The starting design was a 94-residue minibinder set against a VOC family protein from Chitinophaga.

Target sequence: MTTVNKPAGSNTVSPYFIVNDGEKFLGFLKDVLGATENGVYRSDDGQIIHAQLRMGDDGGIMFGVAKPEWPAETGSVFVYVGDTDGIYKKALAQGSESRQAPEDKDYGRAAGFRDPFGNTWWITQV

Starting binder sequence: SEESAEELYEEIMEIMREMAELLKENPDLLDPDALARFMELQSRLKERLKEYYEQIGDESAGLEMVVRTEDGSARLRVDFDPEEDNLNLILKKN

The two are predicted to dock like this:
């Protein structure tokens, strides 16, 4: 089954993160992973409440900001990328911890890091 | 079968009013039912804004629209950037 009923322009699957610092996470996604904004909802004091970002030509990520009733949670994501070494370097420069330095594998050039929010990113350049 | 610019504008305003009420009642947008409704409204809103922008033939930087909630207690501002394909939303309480 290759189609489902959904709003136009929506992804069938949308990873949904809940983080403690919306501006920092937005900046990380854009600066490190090259995501672009699809939509941002802010309170009147400028704080991010919810954001949706595009990744590549067929993916997306969305997030909200943690509250006592909806605490932050961590997760792991696998991402195909165009520049493993560049992304890894940017991630570490912005406070990520290395999980795997860039290395040539049978399937491509792979790396891994844990972002400052506790999420793990496994990236591969084919 | 293309809607007129006036029809698109009215539809956009109606979607924005529904969205303003939703966001007023769900300020954190973390409740799953509210999120699902928001996802649907936002998708419809962006689709109509793209159609409206294309139909009016405007080469300006984007669209800015504002609506009030039914009781007047809040306003939703929407800024659409057609070049970046980006939708910015702010709900301001009076």
């Amino acid at each position: 089954m290759t189609t489902v009923n959904k709003p136009a322009g929506s992804n069938t699957v949308s990873p949904y993160f809940i983080v403690n610092d919306g501006e920092k996470f937005l900046g990380f996604l854009k600066d490190v992973l090259g995501a672009t904004e699809n939509g941002v909802y802010r309170s009147d004091d400028g704080q991010i409440i919810h954001a949706q970002l595009r990744m590549g030509d067929d993916g997306g990520i969305m997030f909200g900001v943690a509250k006592p009733e909806w605490p932050a949670e961590t997760g792991s994501v696998f991402v195909y990328v165009g520049d493993t070494d560049g992304i890894y370097k940017k991630a570490l420069a912005q406070g990520s911890e290395s999980r795997q330095a860039p290395e040539d594998k049978d399937y491509g050039r792979a790396a891994g890091f844990r972002d400052p929010f506790g999420n793990t990113w496994w990236i591969t350049q084919v | 079968s293309e809607e007129s610019a006036e029809e698109l504008y009215e539809e956009i305003m109606e979607i924005m009013r529904e969205m303003a009420e939703l966001l007023k009642e769900n300020p954190d947008l973390l409740d799953p039912d509210a999120l699902a409704r928001f996802m649907e409204l936002q998708s419809r809103l962006k689709e109509r804004l793209k159609e409206y922008y294309e139909q009016i033939g405007d080469e300006s930087a984007g669209l800015e629209m504002v609506v009030r909630t039914e009781d007047g207690s809040a306003r939703l501002r929407v800024d659409f950037d057609p070049e970046e394909d980006n939708l910015n939303l702010i709900l301001k309480k009076n």

The binder's third strand paired with a target strand, L87 and L89 hydrogen bonding backbone to backbone with target N38, V40 and R42. Binder L23, L29 and L89 gathered around target Y41, while the loop carrying D28 and L30 reached target K67 and W70. The binder's second helix lay across target Y16, Q52 and M62. All structures and binding effects here were computed, and none has been tested experimentally.

Each variant was built on, and compared with, the best design so far, called the incumbent. Mutations always refer to the binder.

If E3->K/M39->L/R68->E/I90->T were tested, it should come out level with the incumbent. L39 rested against target M62 as methionine had, a conservative hydrophobic exchange. Positions 3 and 68 made no lasting target contact, and strand position 90 only grazed the target either way.

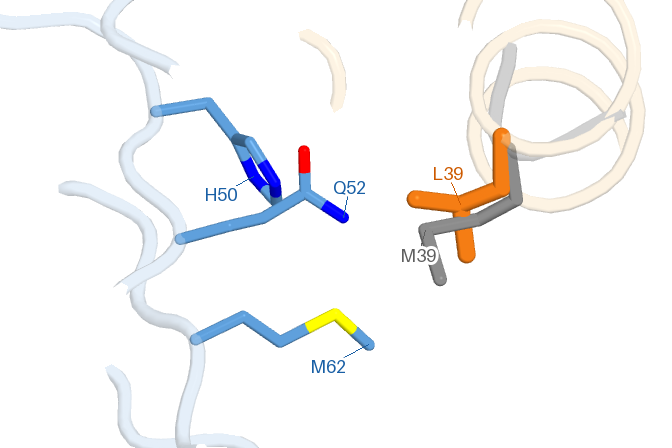
M39->L beside target H50, Q52 and M62, with the old side chain gray, the new one orange and target residues blue. Each close-up shows one of several predicted models, with close polar atoms joined by dashes; some don't hold up in repeat predictions, and the text doesn't count them.

With L23->V/I90->P/L91->F/K92->M in place, the binder appeared in the model to underperform the incumbent. V23 and M92 kept their partners, and F91 gained packing on target Y41 and backbone bonds to target R42 and D44. The contacts did not explain the loss, though proline generally suits a strand poorly.

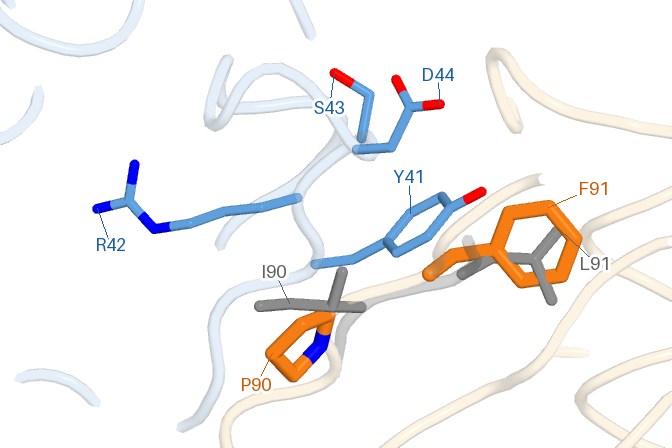
L91->F and I90->P near target Y41, R42, S43 and D44.

Incorporating L29->F/P32->V/E40->F/L91->A was predicted to reduce affinity. F29 added target I49 to its neighbors, and A91 paired with the target backbone. However, position 32 let go of target W70 and position 40 of target P7, possibly leaving the second helix less well seated.

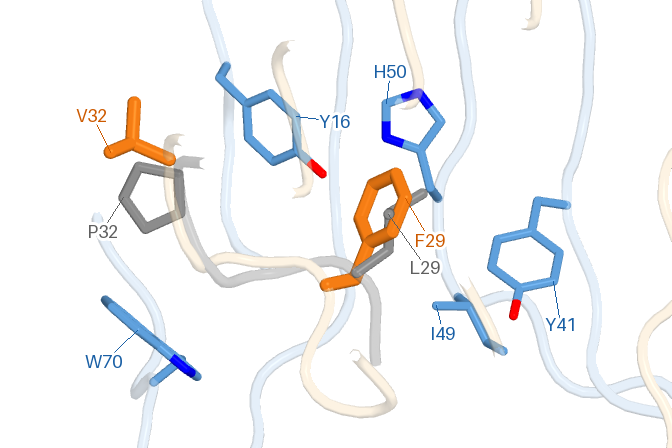
L29->F and P32->V with target Y16, Y41, I49, H50 and W70.

Against the incumbent, D28->G/L29->F/E84->D/L91->A was predicted to make a far poorer binder. G28 lost the salt bridge to target K67, and D84 the backbone bond to target R54. F29 moved from target Y41 and H50 to Y16, I18 and W70, displacing the loop's contacts so that L30 left target K67 and W70. Glycine's flexibility may have allowed this rearrangement.

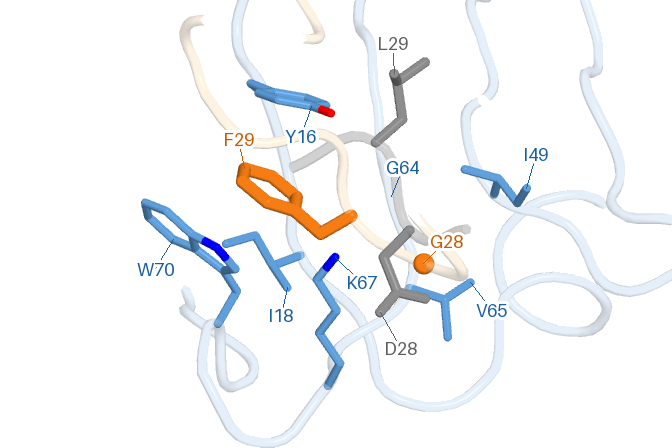
L29->F and D28->G near target Y16, I18, K67 and W70, with the old binder laid onto the new pose.

Computed for L30->V/P32->L/M39->D/L89->M: essentially unaltered binding. V30 held target W70 but not K67, and L32 lost W70. D39 traded packing on target M62 for hydrogen bonds to S10 and Q52, while M89 kept the strand pairing and added target G39. Gains and losses may have canceled.

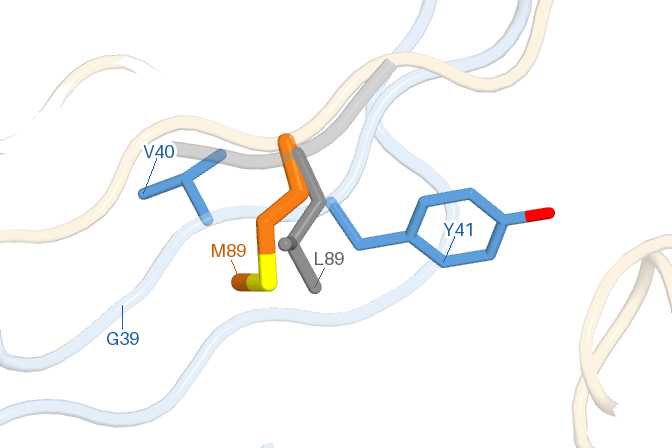
L89->M against target G39, V40 and Y41.

If D31->K/L89->E were tested, it should fall far behind the incumbent. No reliable bound arrangement emerged. D31 had only brushed target W70, whereas L89 had lain against target Y41 within the paired strand. A charge in that sheltered spot seemed the likelier cause.

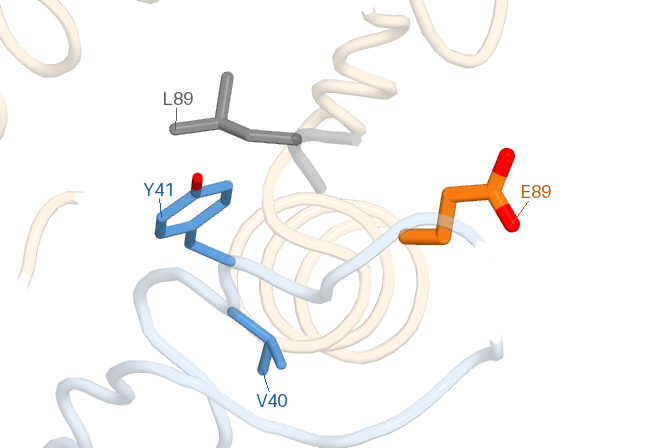
L89->E by target V40 and Y41, with the variant laid onto the earlier design's pose.

With L23->F/D28->N/L29->M/L87->V in place, the modeled binder fell short of the incumbent. F23 still met target Y41, but N28 exchanged the salt bridge with target K67 for a hydrogen bond to E69. M29 shifted from target H50 to I49, and V87 lost its backbone bond to target N38, shortening the strand pairing.

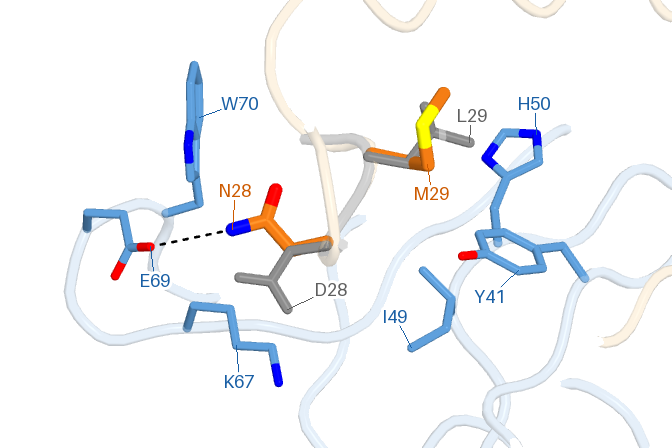
L29->M and D28->N among target Y41, I49, H50, K67, E69 and W70.

Incorporating L35->I/M39->E was not expected to alter affinity appreciably. I35 stayed on target Y16. E39 remained against target M62 while hydrogen bonding to S10 and Q52, suggesting that this partly polar patch accepted either kind of side chain.

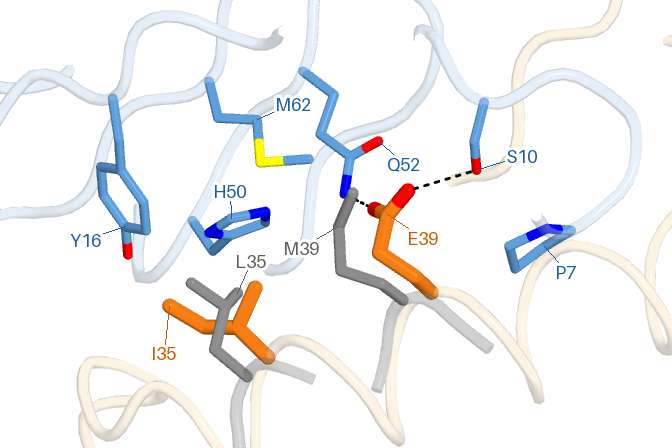
M39->E and L35->I near target S10, Y16, Q52 and M62.

Against the incumbent, Q42->F/N88->Q was predicted to give a better binder, and it became the new incumbent. F42 gave up a hydrogen bond to target Q52 to lie against N38, G39 and Q52. Glycine, lacking a side chain, leaves room for a ring to approach the backbone. N88 had hardly reached the target, but the longer Q88 hydrogen bonded to target E37 and leaned on V40. Either mutation could have supplied the gain.

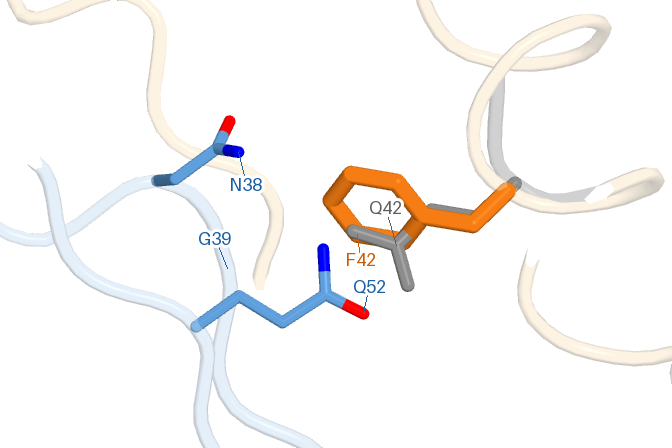
Q42->F over target N38, G39 and Q52.

Computed for D85->Y/Q88->R/L89->A/L91->M: weaker binding. Y85 forfeited the salt bridge and backbone bond to target R54, and R88 lost the hydrogen bond to target E37. A89 preserved the pairing but offered target Y41 less surface. M91's new contacts with target Y41 and D44 evidently did not compensate.

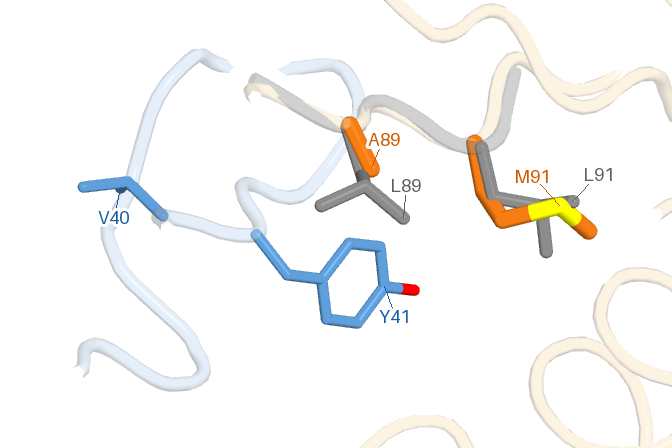
L89->A and L91->M beside target V40 and Y41.

If L30->D/L35->D were tested, it should roughly tie with the incumbent. D30 left target W70 and stayed on K67, close to the like charge of E69. D35 hydrogen bonded to target Y16 and picked up W70, perhaps offsetting that cost.

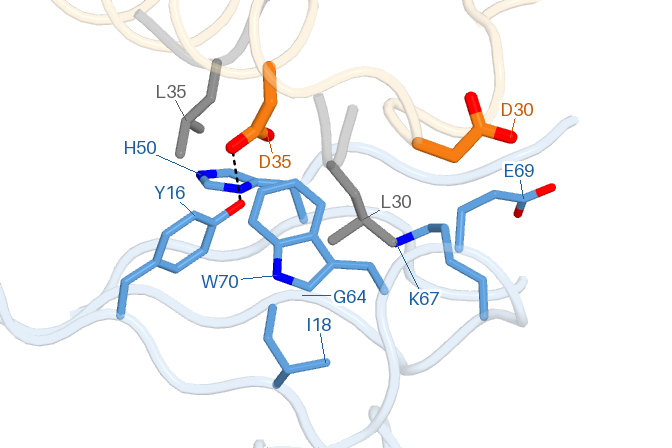
L30->D and L35->D near target Y16, K67, E69 and W70.

With L23->Y/D28->E/E40->F/K92->R in place, the binder was predicted to trail the incumbent badly. Y23 moved from target Y41 to I49, and binder L29 lost target H50. Positions 28 and 40 kept similar contacts, and R92 even gained a salt bridge to target D44. The bulky tyrosine may have upset the packing around target Y41.

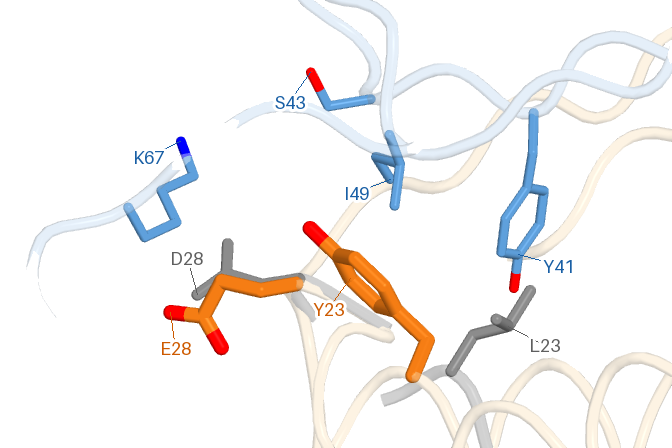
D28->E and L23->Y with target Y41, S43, I49 and K67.

Incorporating D28->A/K92->H was predicted to leave affinity about the same. A28 still touched target K67, and H92 still touched target D44. Neither charge seemed essential in this incumbent, where neither had formed a salt bridge.

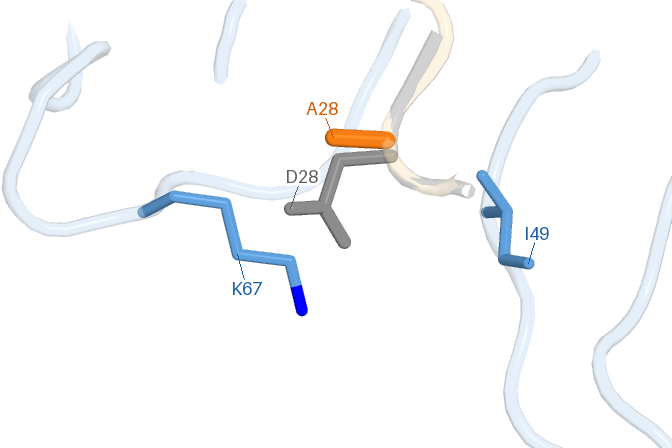
D28->A near target I49 and K67.

Against the incumbent, L23->K/L30->N was predicted to leave a much poorer binder. N30 kept target W70 but lost K67. K23 stayed on target Y41 and hydrogen bonded to the backbone of R42, yet placed a charge in a hydrophobic cluster. Since position 30 had tolerated aspartate, K23 was the stronger suspect.

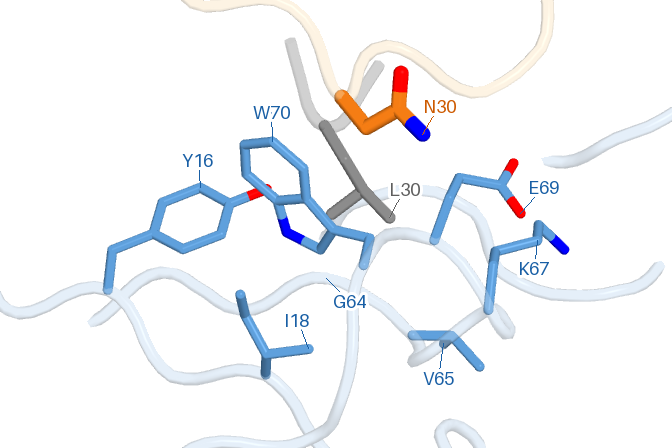
L30->N near target Y16, I18, K67, E69 and W70.

Computed for P27->I/N86->I/L87->V/L89->E: far weaker binding. The complex could not be modeled with confidence. P27 had been peripheral, but I86 could not replace asparagine's side-chain hydrogen bond to target E37. V87 altered a pairing residue, and E89 again put a charge where leucine had met target Y41.

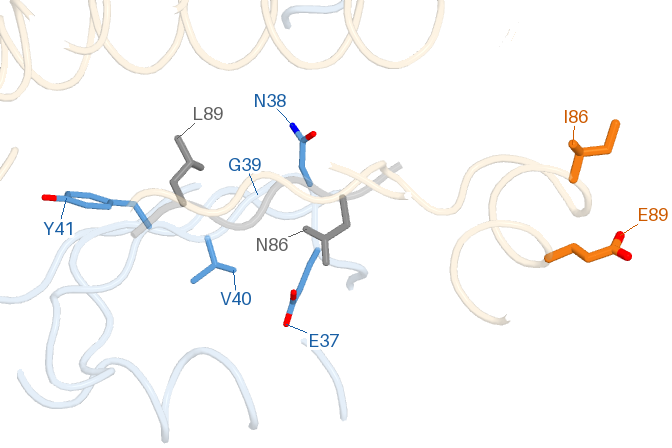
N86->I and L89->E along target E37 to Y41, with the variant laid onto the earlier design's pose.

If L30->K/V67->A/D79->E/L89->M were tested, it should come out ahead of the incumbent, which it therefore replaced. Flexible M89 spread across target G39, V40 and Y41 with the pairing intact. K30 kept target W70 while releasing K67, and binder P27 gained a backbone hydrogen bond to target Y41. Positions 67 and 79 had no steady contacts. L89->M had already appeared in a neutral variant, so it could not take sole credit.

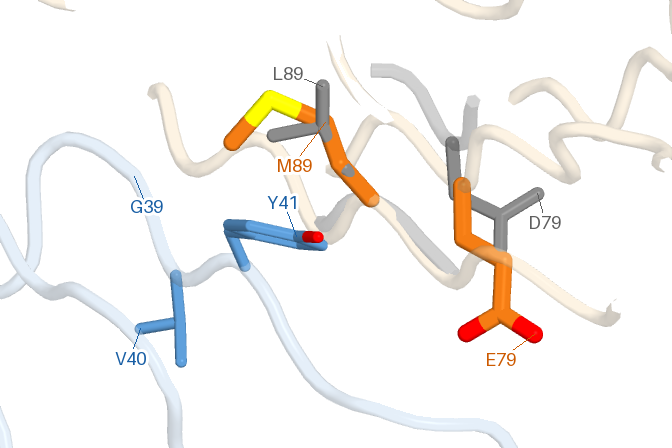
L89->M and D79->E, shown with target G39, V40 and Y41.

With K30->H/Q88->D/M89->K/K92->R in place, the binder was computed to lag far behind the incumbent. No dependable pose was found, leaving the effects of H30 and R92 unclear. Q88 had hydrogen bonded to target E37 and R42, and aspartate would risk repelling E37. K89 suggested that a positive charge suited this position no better than a negative one.

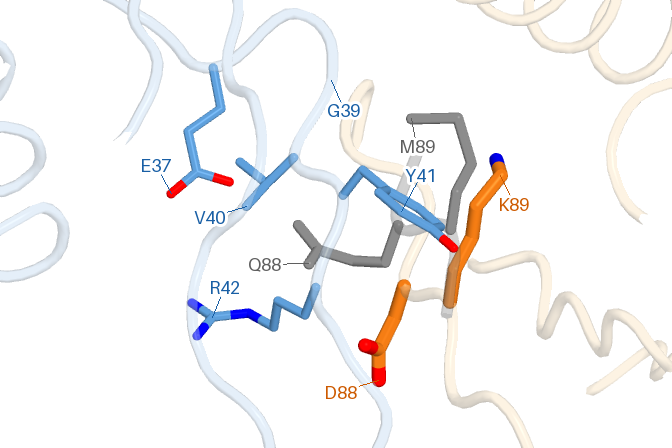
M89->K and Q88->D near target E37, G39, V40, Y41 and R42.

Incorporating L23->Y/K30->V/M39->T/D85->Q was predicted to reduce affinity sharply. Y23 again largely withdrew from target Y41, T39 no longer reached target Q52, and Q85 lost the salt bridge to target R54. V30 touched target K67, E69 and W70, but the neighboring binder D28 lost its salt bridge to K67.

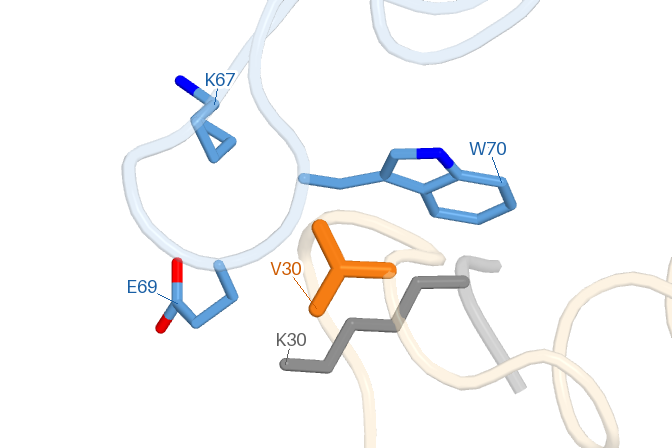
K30->V beside target K67, E69 and W70.

The best design combined Q42->F/N88->Q with L30->K/V67->A/D79->E/L89->M. It had a confidently modeled interface and was predicted to bind far better than the start.

Final binder sequence: SEESAEELYEEIMEIMREMAELLKENPDLKDPDALARFMELFSRLKERLKEYYEQIGDESAGLEMVARTEDGSARLRVEFDPEEDNLQMILKKN

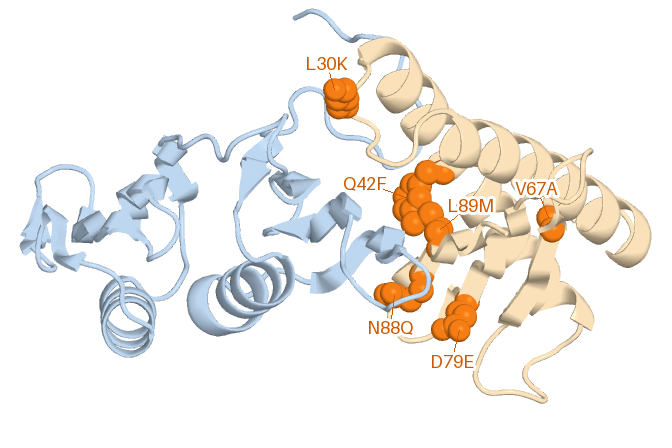
The final complex, with the target pale blue, the binder pale orange and side chains that differ from the start as orange spheres.

The predictions favored a binder strand paired along target N38 to D44, with hydrophobic side chains around target Y41. That meant leucine or methionine at binder position 89, and leucine at 23 and 29, where every replacement occurred in a poorer variant. They also favored D85 opposite target R54, N86 and Q88 hydrogen bonding to target E37, and F42 over target N38 and G39. Binder positions 30, 35 and 39 accepted both hydrophobic and charged residues in some combinations.

Because mutations came in groups, these preferences remained inferences. The clearest things to avoid were charge at binder position 89 and bulk or charge at 23, followed by changes that broke the strand's hydrogen bonds or its salt bridge to target R54.